The target is the bacterial crossover junction endodeoxyribonuclease RuvC.

Target sequence: MVILGIDPGVATTGYGVIKFSESGESCIFVYGIISSSARERFSKRLLKIYQELKKIIKKYKPDLLAIENIYFAKNAKTAINVGKAIGVILLLGEEKKIPFLELTPLQVKQSLTGFGRADKAQVQNMVKRLLGLSKIPKPDDAADALAMALTAHQYNKTYEKNKACSS

Starting nanobody: EVQLLESGGGLVQPGGSLRLSCAASGFTENIISDYWVRQAPGKGPEWVSTILIVYRATYYADSVKGRFTISRDNSKNTLYLQMNSLRAEDTAVYYCAKNTPGRYYQLNTYRGQGTLVTVSS

Structure prediction before any mutation:
């Protein structure tokens, strides 16, 4: 199973693609960021997110998208702009007929550490350990995207088993 | 319905050992993660250790790393915390907790009533 994790943002969108075997082993295909200049028109910045993620989807053919959910924030402009980036990503996922999960930071923390008050460093350290890495992935947005993919995999495995039991 | 029952707490001298148990019953869903949290007198809750079920990965707070071991016995549906080289600062009520899948990919968290561990001369 191949999962594309996405940490959406206008200036920087994190992404990570992980292959999970049936035995639960994981292999990173790619991770990184998509960045754009504030000097570009906003719609062109959204187009870059769309085009770059489309290339990633074509190359790695993910079975599932794991996307950070919008969260109420004090800065309404930032929340609106991130929401537009999420909308572009959801449109792309629908266009490519890929199911998606929207995850909150709290859900990621609870899923990877068990304790919802874990700090960001504890989450990133778990990402490093679960993926067998020697260092925490950088930049932070890419590490967060990998955390999204790991969380979605854990939910998907557990949720599928529960449905099989309740047939 | 769902029940979590901690046991194995008690009074122990510094340097001693205890094994905490958490028996689970009434769960119809698979578990995402099991963890231990402790609360010392006059302090907020402190995370101790987690096991992620799908990944079979264990993880510990720095304050207990190397001294405590989290484990599960699936045949008995029981979570354990082996505590070695105990210190006075380990004195707390210890709670086991479980996260299960909720509706719409949310987590349901279940927590026991706790078992008291006292480390004193």
């Amino acid at each position: 199973m191949v999962i594309l994790g996405i940490d959406p943002g206008v200036a920087t969108t994190g992404y990570g693609v992980i292959k999970f075997s049936e035995s639960g082993e994981s292999c990173i295909f790619v991770y990184g960021i998509i960045s754009s200049s504030a000097r570009e028109r906003f719609s062109k910045r959204l187009l870059k997110i769309y085009q770059e993620l489309k290339k990633i989807i074509k190359k790695y053919k993910p079975d599932l998208l794991a996307i950070e959910n919008i969260y109420f924030a004090k800065n309404a402009k930032t929340a609106i702009n991130v929401g537009k980036a999420i909308g572009v990503i959801l449109l792309l996922g629908e266009e490519k007929k890929i199911p998606f999960l929207e995850l909150t930071p709290l859900q990621v923390k609870q899923s990877l550490t068990g304790f919802g008050r874990a700090d960001k460093a504890q989450v990133q350290n778990m990402v490093k350990r679960l993926l067998g890495l020697s260092k925490i992935p950088k930049p932070d947005d890419a590490a967060d995207a990998l955390a999204m993919a790991l969380t979605a995999h854990q939910y998907n495995k557990t949720y599928e088993k529960n449905k099989a039991c309740s047939s | 319905e769902v029940q979590l029952l901690e046991s194995g707490g008690g009074l122990v001298q510094p340097g001693g050992s205890l094994r905490l148990s958490c028996a689970a019953s009434g769960f119809t869903e698979n578990i995402i993660s099991d963890y231990w949290v402790r609360q010392a007198p006059g302090k907020g809750p402190e995370w101790v250790s987690t096991i992620l079920i799908v990944y079979r990965a264990t993880y510990y707070a720095d304050s207990v790393k190397g001294r405590f071991t989290i484990s599960r016995d699936n045949s008995k549906n029981t979570l354990y915390l082996q505590m070695n080289s105990l210190r006075a600062e380990d004195t707390a009520v210890y709670y086991c907790a479980k996260n299960t899948p909720g509706r719409y990919y949310q987590l349901n968290t279940y927590r026991g009533q706790g078992t008291l561990v006292t480390v004193s001369s």

All structures and binding outcomes here are computed, not measured.

## Candidate 1

Problem: The starting nanobody is the template for these swaps. It has no reliable modelled pose, so its contacts are unknown. What follows from swapping Tyr35 to Ile in CDR1 and Leu52 to Trp in CDR2?

Solution: The candidate is predicted to bind worse and is dropped. Its pose is also uncertain, leaving the cause open.

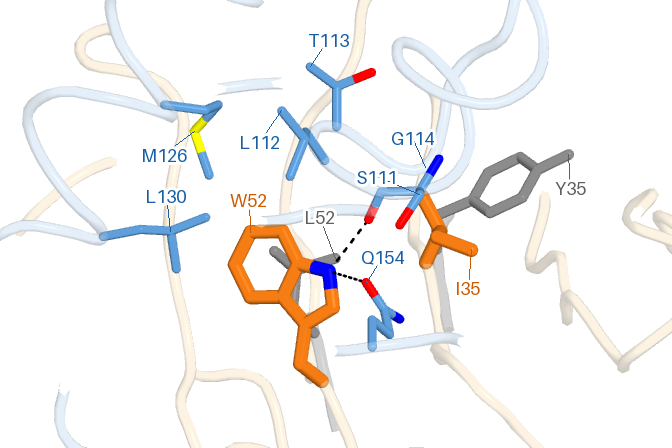
Tyr35 to Ile and Leu52 to Trp, old side chains gray and new orange, with target residues including Leu112 and Gly114 in blue. These views use one predicted model apiece and draw its polar contacts as dashes; the text goes by what most predictions agree on, which may be fewer bonds.

## Candidate 2

Problem: What about Ile32 to Asn in CDR1 with Asn99 to Met in CDR3, where contacts are likewise unknown?

Solution: A weaker binder is expected, so the template stays. No dependable pose explains why.

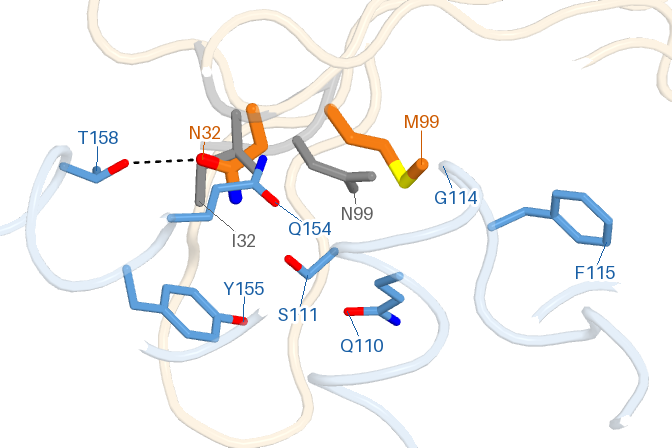
Ile32 to Asn and Asn99 to Met, near target Ser111 and Gly114.

## Candidate 3

Problem: With no contacts to go on, how do Tyr35 to Arg and, in CDR2, Tyr55 to Phe fare?

Solution: This pair is predicted to bind worse and is discarded, again without a pose to interpret.

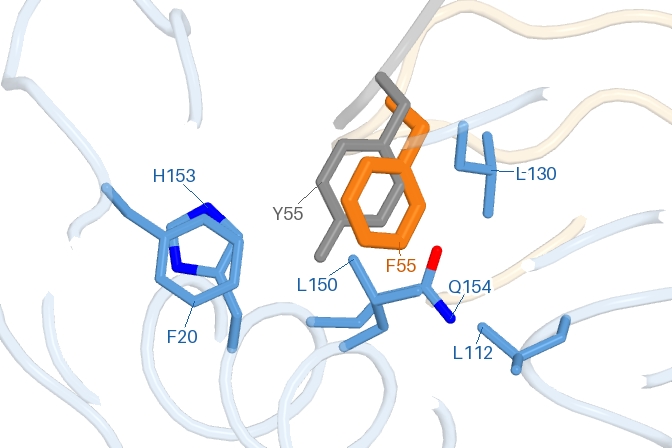
Tyr55 to Phe, near target Leu150 and His153.

## Candidate 4

Problem: Pro101 in CDR3 has no established partners. What does swapping Pro101 to Val do?

Solution: The candidate is predicted to bind far better and becomes the template. A well-defined pose appears, with Val101 against target Tyr155. Replacing proline probably lets the loop reshape and frees a backbone NH while keeping a nonpolar side chain.

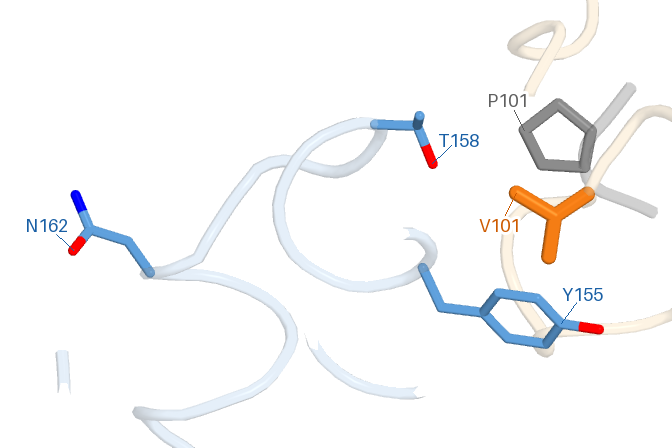
Pro101 to Val, beside target Tyr155 and Thr158.

## Candidate 5

Problem: Leu107 in CDR3 rests against target Gln107 and Gln110. How does Leu107 to Arg fare?

Solution: A much weaker binder is expected, so leucine stays. The pose becomes uncertain, suggesting that a long, charged side chain fits poorly despite the polar neighbours.

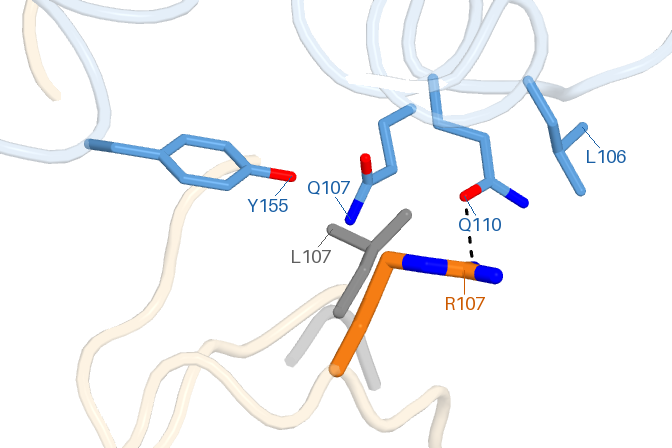
Binder Leu107 to Arg, beside target Gln107 and Gln110.

## Candidate 6

Problem: Ser33 in CDR1 grazes target Gln110 and Gly114, and Gly102 in CDR3 grazes target Tyr159. What follows from Ser33 to Pro with Gly102 to Glu?

Solution: Predicted to bind far worse, the pair is dropped. No reliable pose remains. Proline may distort CDR1, though glutamate could also be responsible.

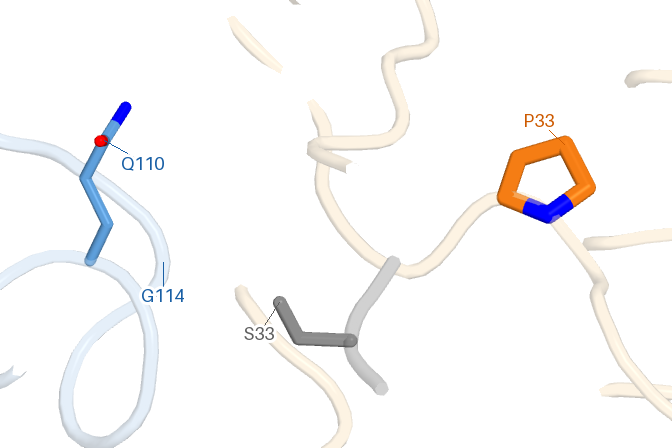
Ser33 to Pro, overlaid on the template's pose near target Gln110 and Gly114.

## Candidate 7

Problem: Tyr59 in CDR2 touches target Thr113 and Met126. Tyr105 in CDR3 meets target Leu101 and Tyr155, and its backbone hydrogen-bonds to target Gln107. What about Tyr59 to Leu with Tyr105 to Trp?

Solution: Predicted binding is about the same, and the template stands. Trp105 adds target Tyr159 and binder Leu52 reaches target Met126, while Leu59 loses Thr113. These changes may offset one another.

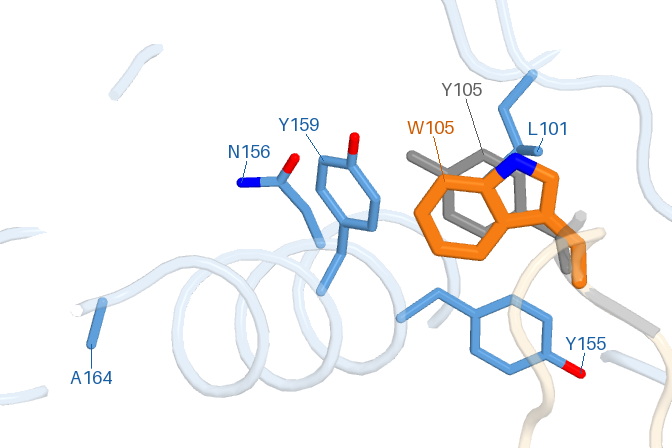
Tyr105 to Trp, among target Leu101, Tyr155 and Tyr159.

## Candidate 8

Problem: Ile32 lies against target Ser111, Tyr155 and Thr158, and Leu107 against target Gln107 and Gln110. How do Ile32 to Trp and Leu107 to His fare?

Solution: The candidate is expected to be a far weaker binder and is set aside. Its placement is unresolved. Tryptophan's bulk or histidine's polarity may disturb sites suited to aliphatic side chains.

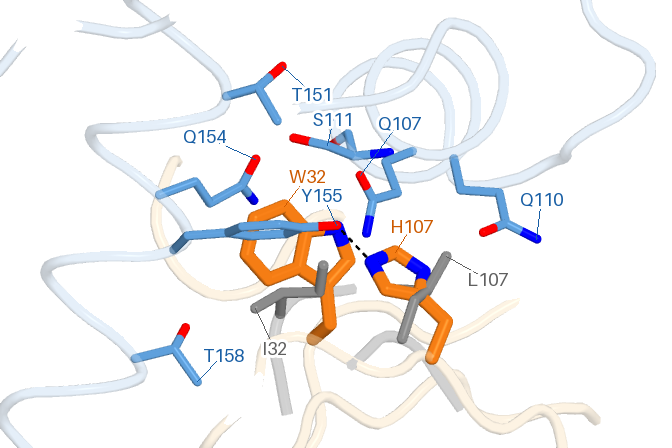
Ile32 to Trp and Leu107 to His, near target Gln110, Ser111 and Tyr155.

## Candidate 9

Problem: Tyr55 contacts target Leu130, Leu150, His153 and Gln154, and hydrogen-bonds to the Leu150 backbone. What does Tyr55 to Gly do?

Solution: It is predicted to bind far worse, so tyrosine stays. The pose loses definition, probably because glycine replaces neither the ring's packing nor the hydroxyl's bond.

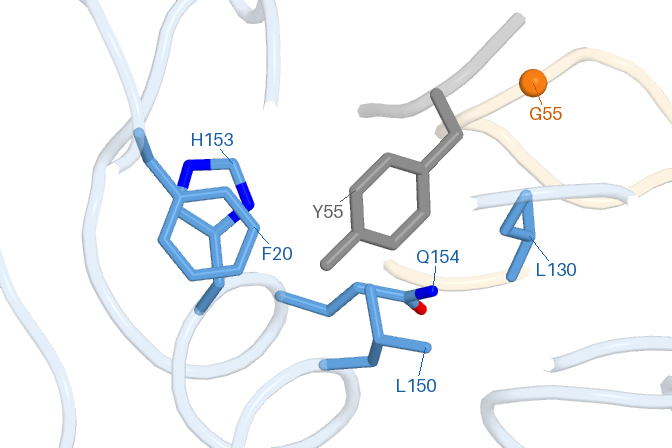
Tyr55 to Gly, among target Leu130, Leu150, His153 and Gln154.

## Candidate 10

Problem: Ile32 and Tyr55 hold the contacts just described. What about Ile32 to Leu with Tyr55 to Thr?

Solution: A much weaker binder is expected, and neither swap is kept. There is no trustworthy pose. Threonine is probably too short to replace tyrosine, and leucine's own effect cannot be separated.

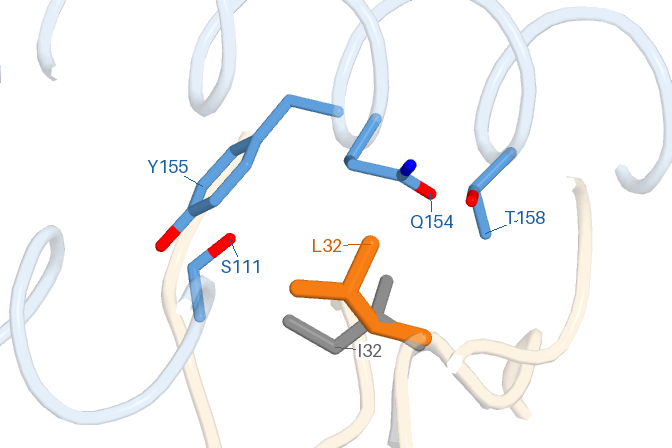
Ile32 to Leu, near target Ser111, Tyr155 and Thr158.

## Candidate 11

Problem: Asn30 in CDR1 touches target Thr158 and hydrogen-bonds to its backbone, while Gly102 skims target Tyr159. What follows from Asn30 to Pro with Gly102 to Asn?

Solution: The pair is predicted to bind better, and both swaps enter the template. Pro30 lies along target Thr158, Tyr159 and Asn162, the Asn102 backbone bonds to Tyr159, and binder Leu107 reaches target Tyr155. Broader contact with this helix plausibly outweighs the lost bond, though neither swap can be credited alone.

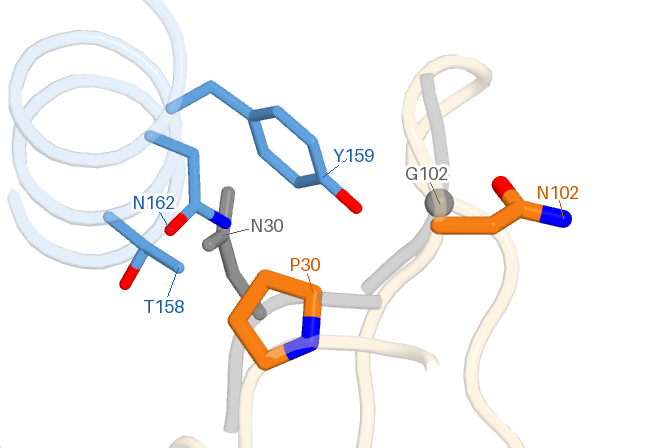
Asn30 to Pro and Gly102 to Asn, beside target Thr158, Tyr159 and Asn162.

## Candidate 12

Problem: Tyr59 now rests on target Met126, Arg129 and Leu130. How does Tyr59 to Ala fare?

Solution: Little change in binding is predicted, so the template stays. Ala59 only brushes Met126, binder Tyr55 loses its packing against target Leu150, and binder Ser33 gains a bond to the target's Gln110 backbone. The ring at 59 seems dispensable.

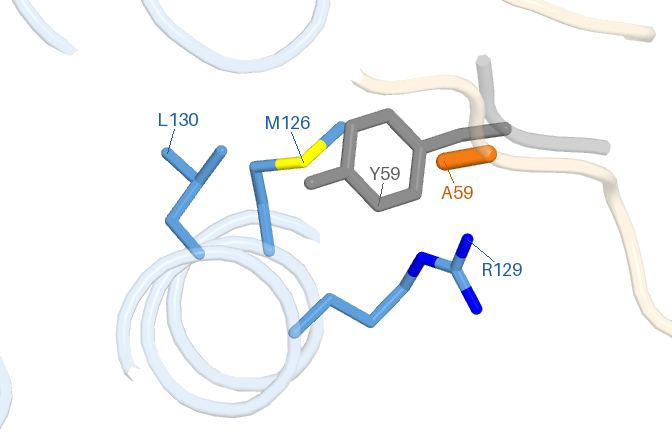
Tyr59 to Ala, beside target Met126, Arg129 and Leu130.

## Candidate 13

Problem: Leu52 nestles against target Leu112 and Leu130, and Asn99 hydrogen-bonds to the target's Gly114 backbone. What about Leu52 to Asn with Asn99 to Tyr?

Solution: This candidate is predicted to bind far worse and is dropped. It cannot be placed reliably. Asparagine may suit the leucine patch poorly, and tyrosine may crowd position 99.

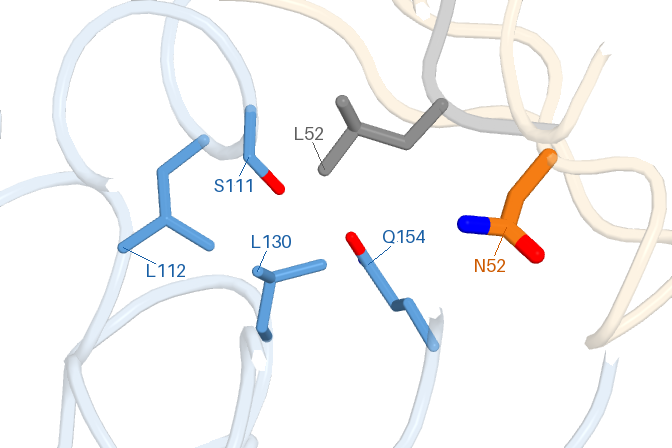
Leu52 to Asn, near target Leu112 and Leu130.

## Candidate 14

Problem: Leu52 meets those two target leucines, and Tyr59 covers target Met126, Arg129 and Leu130. How do Leu52 to Tyr and Tyr59 to Gln fare?

Solution: A far weaker binder is expected, leaving the template unchanged. Tyr52 bonds to the backbone of target Leu112 and Thr113, Gln59 keeps only Met126, and binder Asn102 loses its bond to target Tyr159. Neither new residue reaches Leu130, so the added bonds may not repay a disturbed hydrophobic fit.

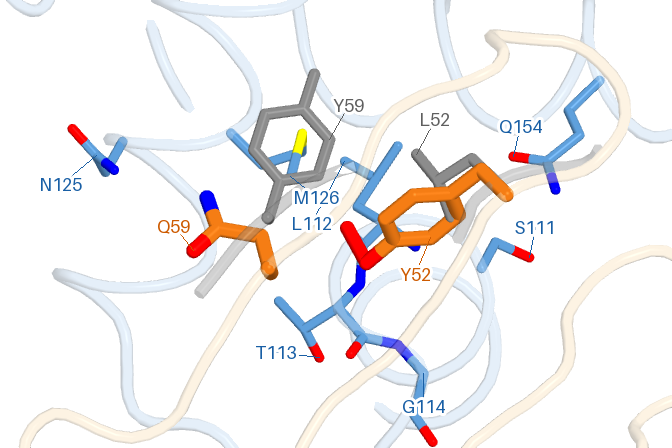
Leu52 to Tyr and Tyr59 to Gln, near target Leu112, Thr113 and Met126.

## Candidate 15

Problem: Leu52 and Tyr55 both touch target Leu130, and Tyr55 bonds to target Leu150. What follows from Leu52 to Trp with Tyr55 to Phe?

Solution: The pair is predicted to bind much worse and is discarded. Trp52 leaves Leu130 and bonds to the target's Ser111 backbone, while Phe55 loses the Leu150 bond and contact with target His153. Bulk at 52, the missing hydroxyl or both may be responsible.

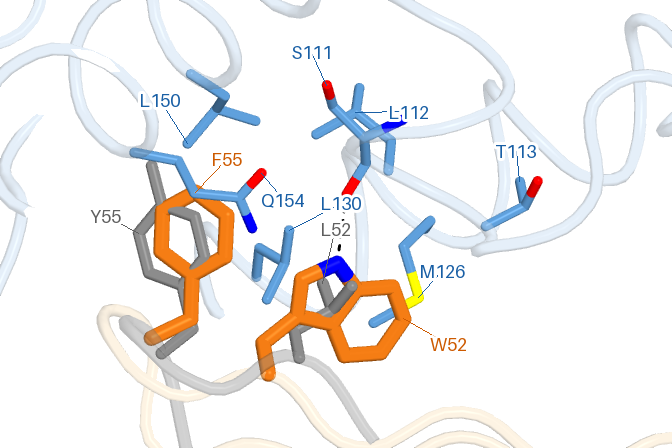
Leu52 to Trp and Tyr55 to Phe, near target Ser111, Leu130 and Leu150.

## Candidate 16

Problem: Ser33 lightly touches target Gln110 and Gly114, and Asn99 bonds to the latter's backbone. What about Ser33 to Met with Asn99 to Ile?

Solution: A weaker binder is expected, so neither swap stays. Met33 spreads over target Ser111 through Gly114, but Ile99 loses the bond, and binder Thr50 loses its own to target Thr113. Added packing seems a poor substitute for polar partners along this backbone.

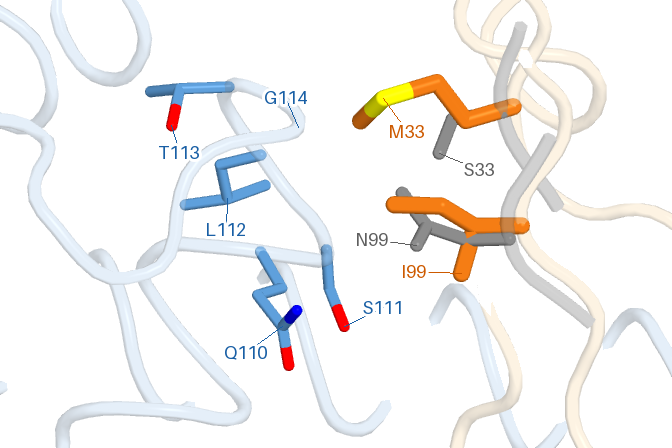
Ser33 to Met and Asn99 to Ile, along target Gln110 through Gly114.

## Candidate 17

Problem: Ser33 makes the same slight contacts, and Tyr59 lies on target Met126, Arg129 and Leu130. How do Ser33 to Ala and Tyr59 to Phe fare?

Solution: Predicted to bind better, this candidate becomes the template. Both positions keep their contacts. Binder Tyr35 and Asn99 gain bonds to the target backbone at Gly114 and Gln110 respectively, and framework Pro45 meets target Phe115. Shedding the hydroxyls may let the binder settle closer, though neither swap is isolated.

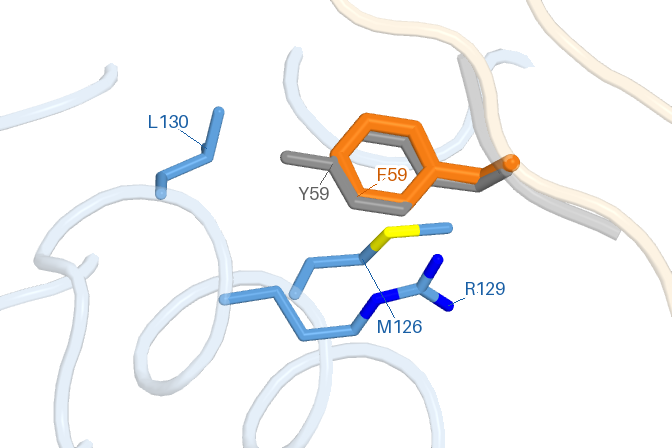
Tyr59 to Phe, beside target Met126, Arg129 and Leu130.

## Candidate 18

Problem: Ala33 grazes target Gln110 and Gly114, while Tyr105 contacts target Leu101, Tyr155 and Tyr159. What follows from Ala33 to Pro with Tyr105 to Lys?

Solution: The pair is expected to give a far weaker binder and is dropped. Pro33 presses on target Ser111 and Gly114, and Lys105 bonds to the target's Glu102 backbone but leaves both tyrosines. Binder Tyr35 and Val37 also lose target Phe115. Lost aromatic packing and a strained CDR1 may both contribute.

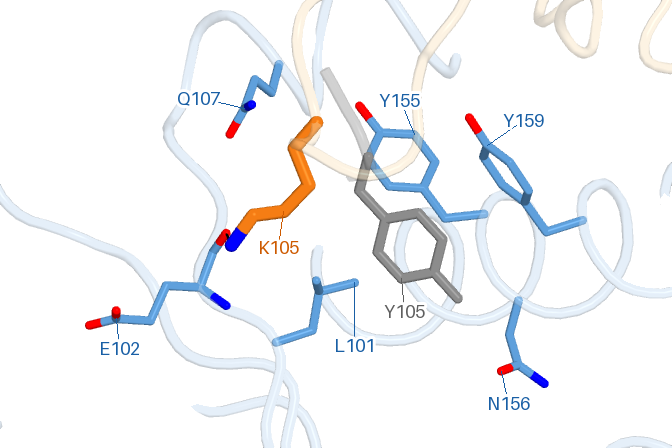
Tyr105 to Lys, near target Leu101, Glu102, Tyr155 and Tyr159.

## What the target favors

Candidate 17 is the best overall and is predicted to bind far better than the start. It carries Asn30 to Pro, Ser33 to Ala, Tyr59 to Phe, Pro101 to Val and Gly102 to Asn.

Final sequence: EVQLLESGGGLVQPGGSLRLSCAASGFTEPIIADYWVRQAPGKGPEWVSTILIVYRATFYADSVKGRFTISRDNSKNTLYLQMNSLRAEDTAVYYCAKNTVNRYYQLNTYRGQGTLVTVSS

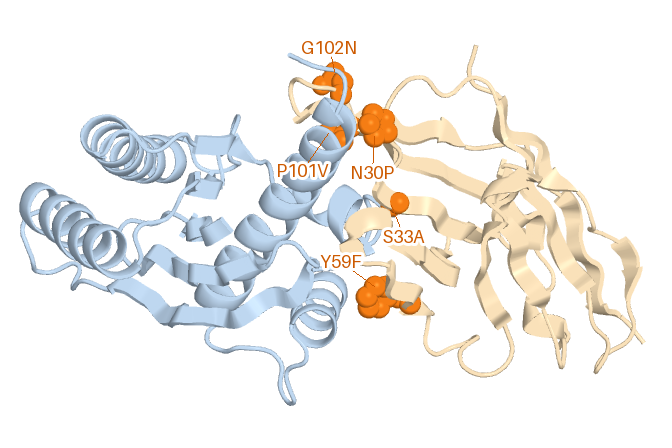
The final complex, with the target pale blue, the binder pale orange and side chains that differ from the start as orange spheres.

The predictions favor nonpolar and aromatic side chains against the target's helices. Single swaps give the clearest support to binder Val101 over proline, Leu107 over arginine and Tyr55 over glycine, with Tyr55 supplying both a ring and a hydrogen bond. Paired swaps suggest Pro30 with Asn102, medium aliphatic residues at 32 and 52, a small residue at 33 and an aromatic at 105. Position 59 is more tolerant, with phenylalanine in the best design.

Along the target's Thr113 to Phe115 stretch, the models favor hydrogen bonds from binder Tyr35, Thr50 and Asn99, while framework Val37, Pro45 and Trp47 cover target Phe115. They argue against proline at 33 or 101, a charge at 107, a shortened side chain at 55, and bulky or polar replacements at 32 and 52, even where a replacement adds hydrogen bonds.